Designing a minibinder for a ribonuclease P protein

The binder covers a surface where the edge of a beta sheet, a hydrophobic patch and neighboring helices and loops meet, with many arginines and lysines around them. That surface belongs to the protein component of ribonuclease P from Terrimonas ferruginea. Binding was never measured, and every structure and outcome here comes from computational prediction.

The target sequence: MRHTLNKTQRLKSRKLIGRLFDKGRSFSFPPFRAYYLLDEDQAHGGENLLFGTGASSRHFKRAVDRNRIKRLIREAYRLQCGELRLQMKTVPLKLTVFVLYTGRDLPVYAEIAARMDLLLKKLSGVVEQQSGSAS

The starting binder, 89 residues long: SEEARERLDELANEVLDKLEDYLEKEVGEGEDSDEEYRVMEIDDEDEARRKFVIRFDGSWLLIVVYLDGSKEFRENSDKFEDLIEALEQ

Backbone model:
Amino acid sequence: MRHTLNKTQRLKSRKLIGRLFDKGRSFSFPPFRAYYLLDEDQAHGGENLLFGTGASSRHFKRAVDRNRIKRLIREAYRLQCGELRLQMKTVPLKLTVFVLYTGRDLPVYAEIAARMDLLLKKLSGVVEQQSGSAS
Amino acid sequence: SEEARERLDELANEVLDKLEDYLEKEVGEGEDSDEEYRVMEIDDEDEARRKFVIRFDGSWLLIVVYLDGSKEFRENSDKFEDLIEALEQ
């Protein structure tokens, strides 16, 4: 069964994107740089895990290359985010994630998928630490 | 459509060229270890627009470019006023 990102799972809000860069944290995780913001979840009943991705214009001057990179990262996230999404349902937090591709070569999907798996596990650990969970 | 996507890709490249020119004038090459992160194109999945961020020294500007060439801006400072003016031409 394919997992698709619906509108409420996407990082689309201009205000939230700005807030991510003002108040969020980032770390290098080659071939990515991950940016994230972890907030108290307001009791709105909406999605509390948001995801966006991007590509470096410095390394990739052609739009077709940047579009391909973004598509590969989005697909890897879409297929792998289930466990993190389930975890987020158990905590009173909201996690906004933005993944920038910082590699210099066009990636192959297998590399993106392997690194996304590890990235999501690292983010799961960040959420666990913030929630005070004993796990 | 393919025609709309190609037009937006052209607009995206024009904006990125101006952002890189701005950085070269205002910051210069190789002044910051985060040089590759100063300009980025953000995925929106929306075929009607493209999004970009330029940021350095704690300041950022978010740019949205629409198929008709119009643009919207959001920023955390007034550092980018000259850049915004250049982008609106």

Each round makes one or more swaps in the baseline, the best binder so far, and is compared with it.

What happens with Glu20Asn, Glu29Tyr and Met40Ser? Both glutamates pair with the target's Arg58, and Met40, on the binder's first strand, rests on target Phe21, Phe98 and Leu100. The design ranks lower. The salt bridges disappear and Ser40 keeps only Leu100, so lost charge pairing and lost hydrophobic cover could both contribute.

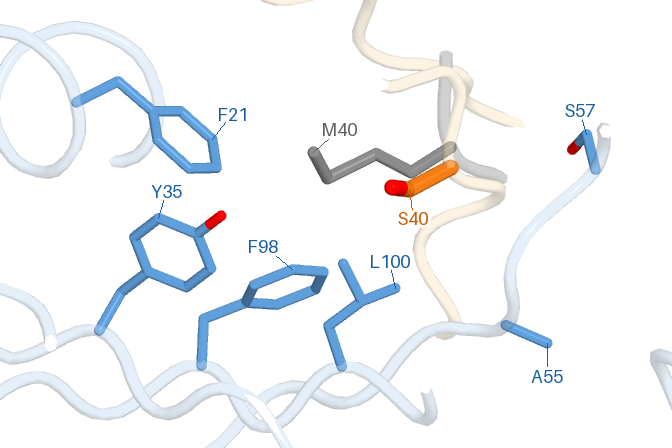
Met40Ser near target Phe21, Phe98 and Leu100, with the old side chain gray, the new one orange and target residues blue. In every panel, a dashed line is a polar contact in that particular model; the text counts only contacts that most of the models share.

How about Lys51Met, on the second strand, where the lysine hydrogen-bonds to the backbone of target Lys12? Predicted affinity rises, and this becomes the baseline. Met51 only grazes target Lys12 and Ile17, while binder Ile42 now meets Ile17. A neutral, greasy side chain probably suits this spot between a positive loop and a hydrophobic residue.

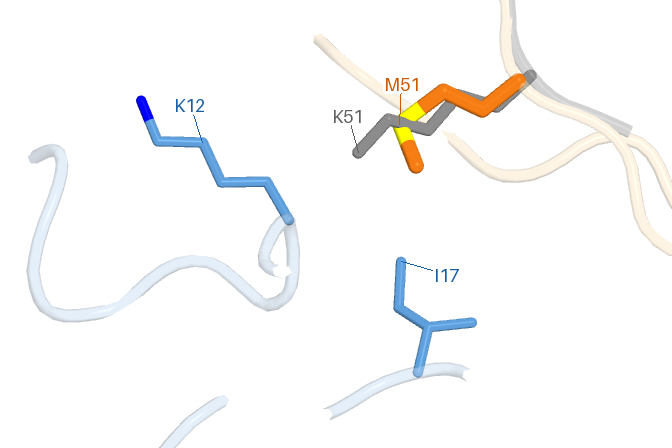
Lys51Met beside target Lys12 and Ile17.

Does Glu41Asp matter? This first-strand glutamate pairs backbones with target Ala55 and forms salt bridges to Arg66 and Lys70. The rank hardly moves, and the baseline stays. Aspartate keeps these interactions, suggesting that either acid can reach.

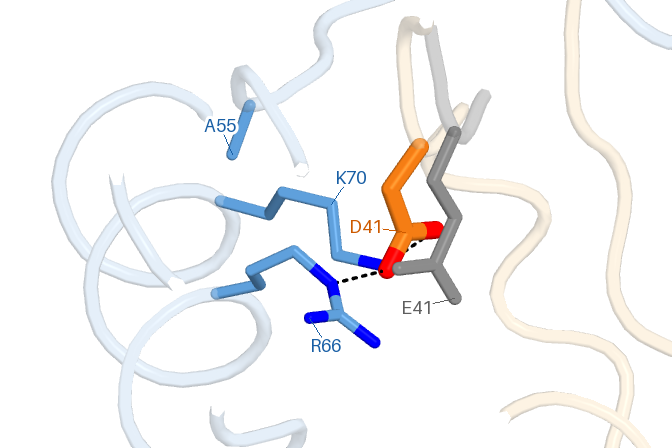
Glu41Asp with target Ala55, Arg66 and Lys70.

What of Ala12Val, Glu35Gly and Glu72Ala? Ala12 brushes the target's Arg66, while the glutamates pair with its Arg58 and Arg14, respectively. This is expected to be a weaker binder. Val12 adds little and both salt bridges vanish, a plausible cost on so positive a surface. Glycine may also loosen the binder's second helix.

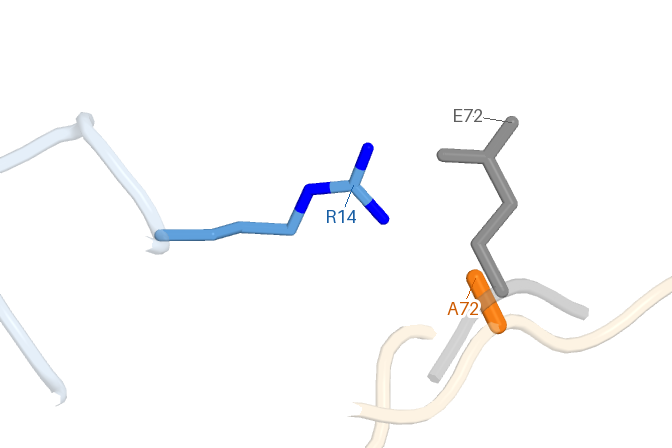
Glu72Ala beside target Arg14.

Where do Asn13Ile, Tyr37Phe and Asp43Pro lead? Asn13 hydrogen-bonds to target Arg66, Tyr37 lies against target Arg33, Leu100 and Thr102, and Asp43 binds the target's Thr53 backbone and Arg74. The design ranks far lower, with no reliable placement on the target. Proline lacks both a charge and a backbone NH, which makes it a suspect, though the swaps cannot be separated.

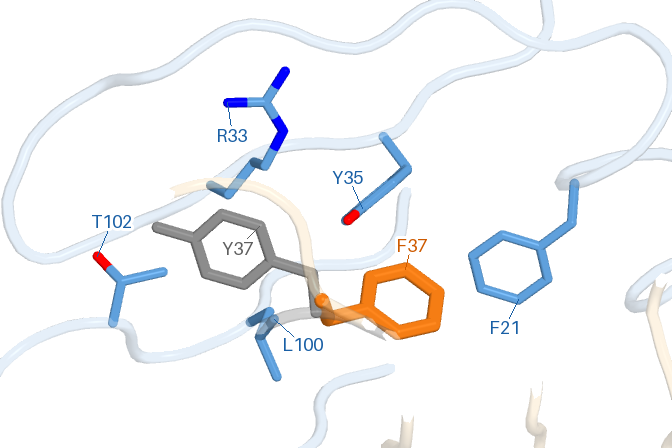
Tyr37Phe, overlaid on the earlier pose, near target Arg33, Leu100 and Thr102.

Can Gly30Arg make a difference from a loop position with no lasting target contact? Predicted affinity is essentially unchanged. The arginine finds no partner either, which probably explains the tolerance.

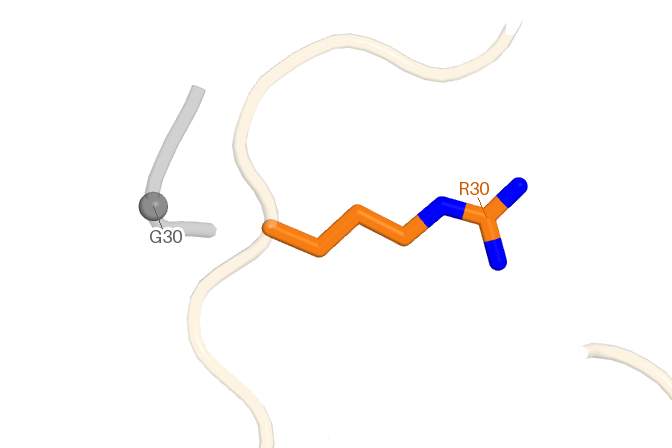
Gly30Arg, with the old binder overlaid on the new pose and no target residue close enough to draw.

What does Ile42Tyr do, where isoleucine sits against target Ile17 and Phe98? It ranks about level with the baseline. The tyrosine keeps those neighbors, reaches target Leu11 and Gly52, and hydrogen-bonds to the Leu11 backbone. There seems to be room for a ring, but the extra contacts earn it no place in the baseline.

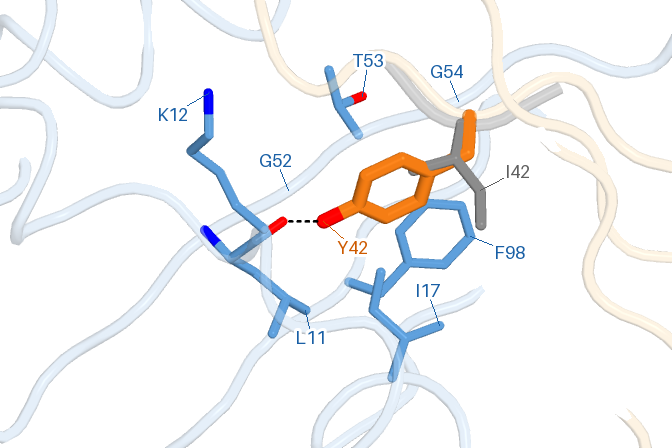
Ile42Tyr among target Leu11, Ile17, Gly52 and Phe98.

How do Glu41Gln, Asp46Glu and Tyr66Ile fare? Glu41 pairs with target Arg66 and Lys70, Asp46 with target Arg10, and Tyr66 hydrogen-bonds to target Arg14. Predicted affinity falls sharply, and no dependable bound arrangement emerges. Since aspartate serves at 41, losing the charge there may matter, but the other swaps could share the blame.

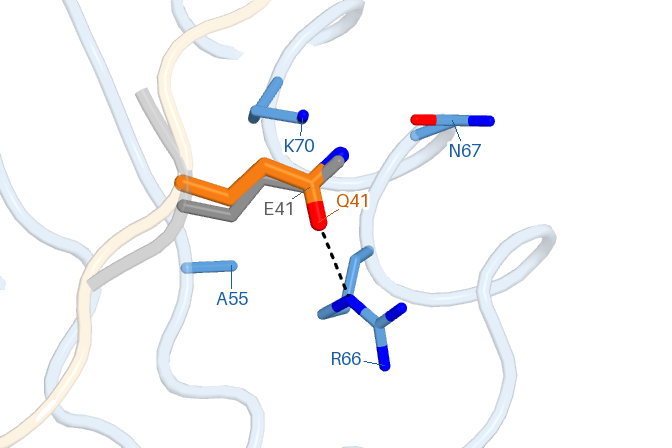
Glu41Gln near target Ala55, Arg66 and Lys70.

And Glu36Tyr, in the second helix, where glutamate hydrogen-bonds with target Ser56 and His59? No real change in affinity is predicted. Tyr36 makes no steady contact, but binder Asp32 picks up Ser56, perhaps compensating.

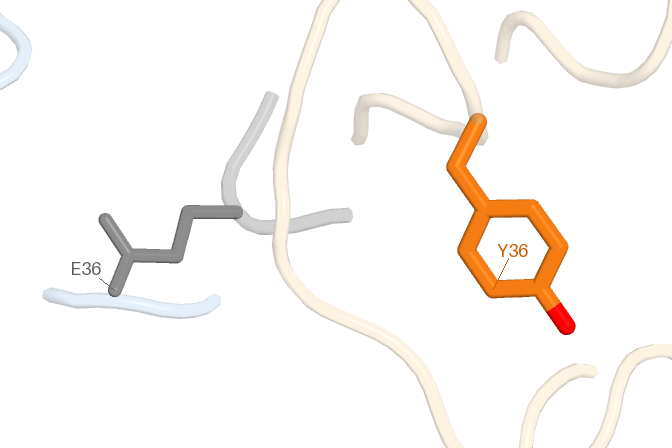
Glu36Tyr, with the old binder overlaid on the new pose and no target residue within drawing range.

What if Ser33Ala, Glu41Asp and Arg55Glu come together? Ser33 has no regular partner, Glu41 bridges target Arg66 and Lys70, and Arg55 leans on target Phe21. The combination is expected to enhance affinity and becomes the baseline. Glu55 hydrogen-bonds to target Tyr35, Asp41 keeps the bridges, and binder Asp34 gains target Arg58 and Arg104. Glu41Asp was neutral alone, so the other swaps may matter more, possibly by making the binder more negative.

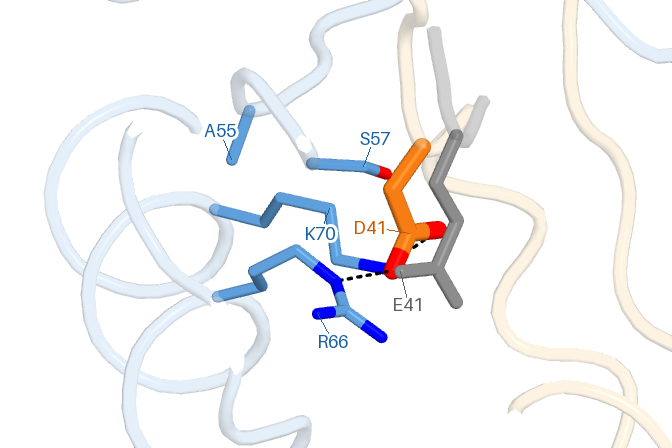
Glu41Asp with target Ala55, Ser57, Arg66 and Lys70.

What comes of Arg74Glu on the binder's fourth strand, where the arginine lies against target Lys15? The rank holds steady, so the baseline remains. Glu74 forms a salt bridge with target Arg14. Binder Glu72 already pairs with that residue, so another acid may add little.

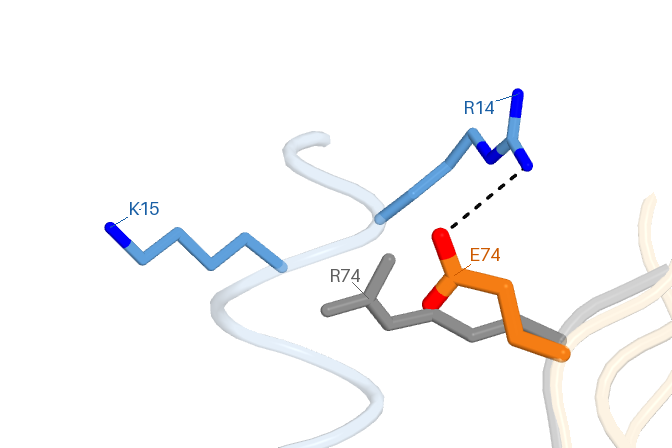
Arg74Glu near target Arg14 and Lys15.

Does Glu20Lys, in the first helix, change things now that the glutamate pairs with target Lys61? Predicted affinity stays much the same. Lys20 scarcely reaches Lys61, so that salt bridge appears dispensable.

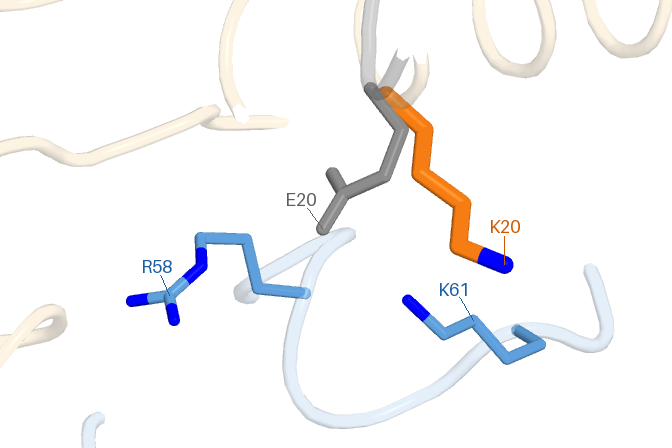
Glu20Lys near target Arg58 and Lys61.

What about Glu45Asp, in the loop after the first strand, where glutamate pairs with target Arg10 and Arg74? It ranks higher and is carried forward. Asp45 gives up both bridges and just skims target Lys12, while binder Asp43 gains Arg10. The shorter acid may let its neighbor pair better, though the contacts do not clearly explain the gain.

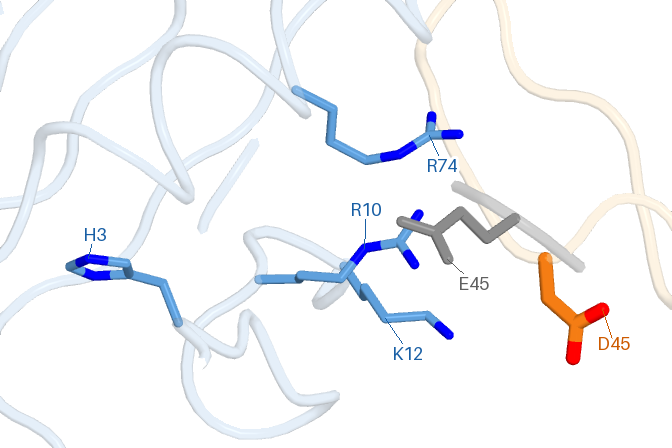
Glu45Asp near target Arg10, Lys12 and Arg74.

How does the binder take Glu20Leu, Glu29Asp and Ala48Asn? Glu20 pairs with target Lys61, and the two loop residues currently hold nothing. The result ranks alongside the baseline and is set aside. Leu20 makes only glancing contact and Asn48 none that lasts, while Asp29 pairs with target Arg58, perhaps trading one salt bridge for another.

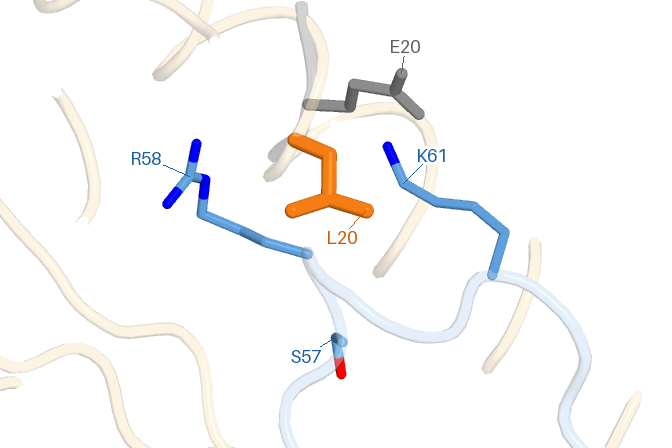
Glu20Leu beside target Ser57, Arg58 and Lys61.

What follows from Val53Ile, Glu55Gln and Asn76Glu? Val53 rests on target Phe21, Glu55 hydrogen-bonds to target Tyr35, and Asn76 sits at the fringe of target Asp22. Together they are expected to reduce affinity. Ile53 adds target Ile17 and Gln55 keeps the hydrogen bond, but Glu76 brings its negative charge close to Asp22. That repulsion is a plausible cause, as is the charge lost at 55.

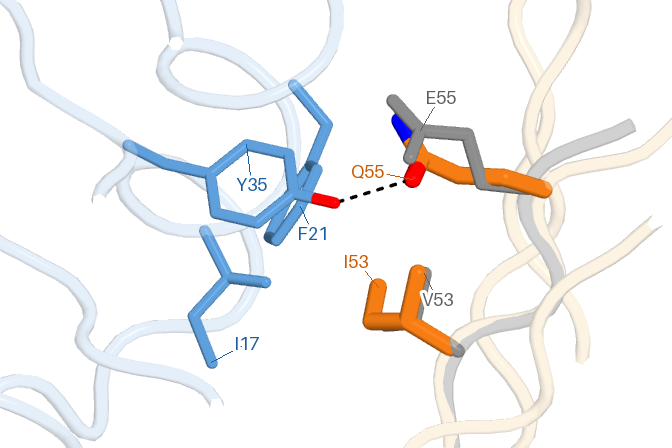
Glu55Gln and Val53Ile near target Ile17, Phe21 and Tyr35.

Do Glu20Leu, Arg74Glu and Glu75Lys shift the balance? Binder Glu20 pairs with target Lys61, binder Arg74 touches target Lys15, and Glu75 has no steady partner. Predicted affinity rises, giving a new baseline. Leu20 settles against Lys61, Glu74 pairs with target Arg14, and Lys75 stays unengaged. The first two swaps each appeared in neutral rounds, so the gain may need the combination or an indirect effect of Lys75.

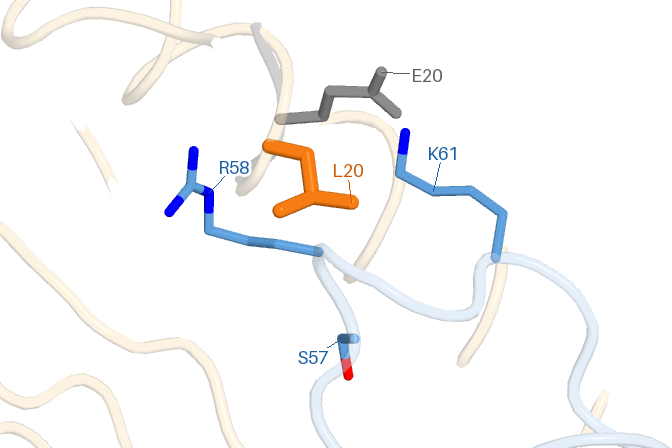
Glu20Leu with target Ser57, Arg58 and Lys61.

What happens with Asn13Gln, Glu36Lys and Val53Leu? Asn13 now only brushes target Ala63 and Arg66, Glu36 has no stable contact, and Val53 rests on target Phe21. This is expected to be a stronger binder, and it takes over as baseline. Gln13 remains peripheral, Lys36 is free and Leu53 stays on Phe21, while binder Met40 gains target Phe98. Snugger hydrophobic packing is possible, but these small changes leave the cause uncertain.

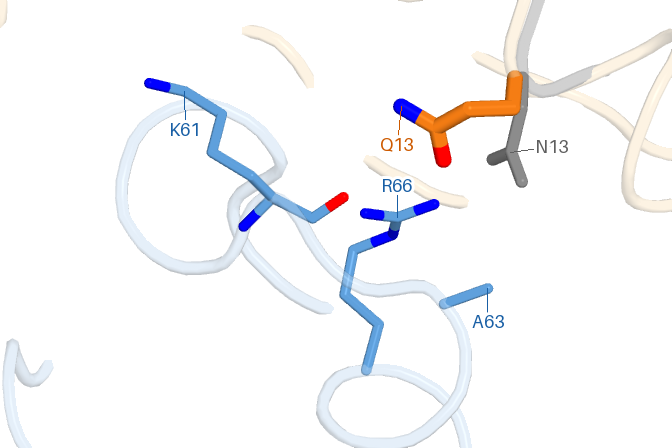
Asn13Gln near target Lys61, Ala63 and Arg66.

How about Arg38Met, Asp43Glu and Glu72Gln? Arg38 lies against the like-charged target Arg33, Asp43 pairs with target Arg10 and Arg74, and Glu72 with target Arg14. The design ranks lower and is dropped. Met38 moves onto target Leu100, Glu43 loses Arg10, and Gln72 holds Arg14 by a hydrogen bond alone. The lost salt bridges may outweigh the relief of repulsion.

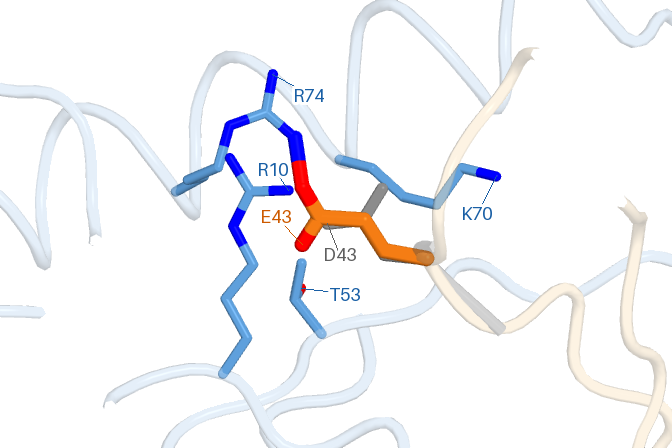
Asp43Glu with target Arg10, Thr53, Lys70 and Arg74.

The best design overall is therefore the baseline that added Asn13Gln, Glu36Lys and Val53Leu. It also carries Glu20Leu, Ser33Ala, Glu41Asp, Glu45Asp, Lys51Met, Arg55Glu, Arg74Glu and Glu75Lys. It ranks far higher than the start, and its interface is predicted with confidence.

Its sequence: SEEARERLDELAQEVLDKLLDYLEKEVGEGEDADEKYRVMDIDDDDEARRMFLIEFDGSWLLIVVYLDGSKEFEKNSDKFEDLIEALEQ

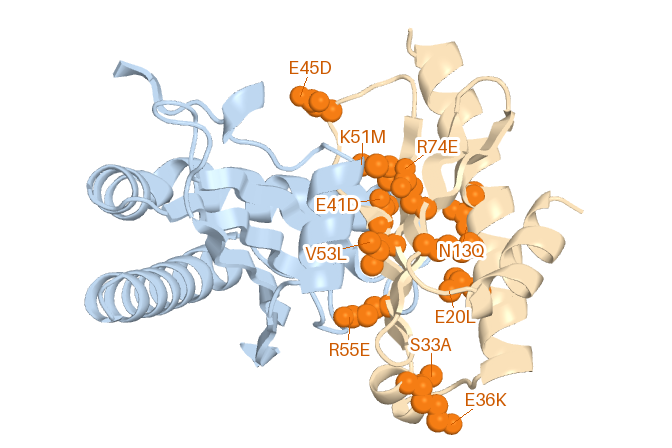
The final complex, with the target pale blue, the binder pale orange and side chains that differ from the start as orange spheres.

What does this target want? The predictions favor a binder strand whose Val39, Asp41 and Asp43 pair backbones with target Ser57, Ala55 and Thr53. They favor acids facing the positive residues: either acid at 41 for target Arg66 and Lys70, aspartate at 43 and 45 for target Arg10, Lys12 and Arg74, Asp34 for target Arg58 and Arg104, and Glu72 for target Arg14. Hydrophobic side chains at binder positions 40, 42, 51, 53 and 60 cover the target's Ile17, Phe21, Phe98 and Leu100, with Glu55 bonding to target Tyr35 at the edge. Binder positions 20, 30 and 36 look forgiving.

The predictions disfavor lysine at 51 relative to methionine. Less certainly, since these swaps came in groups, they argue against a small polar residue at 40, proline at 43, removing the charge at 41 or 72, and placing an acid at 76 beside the target's Asp22.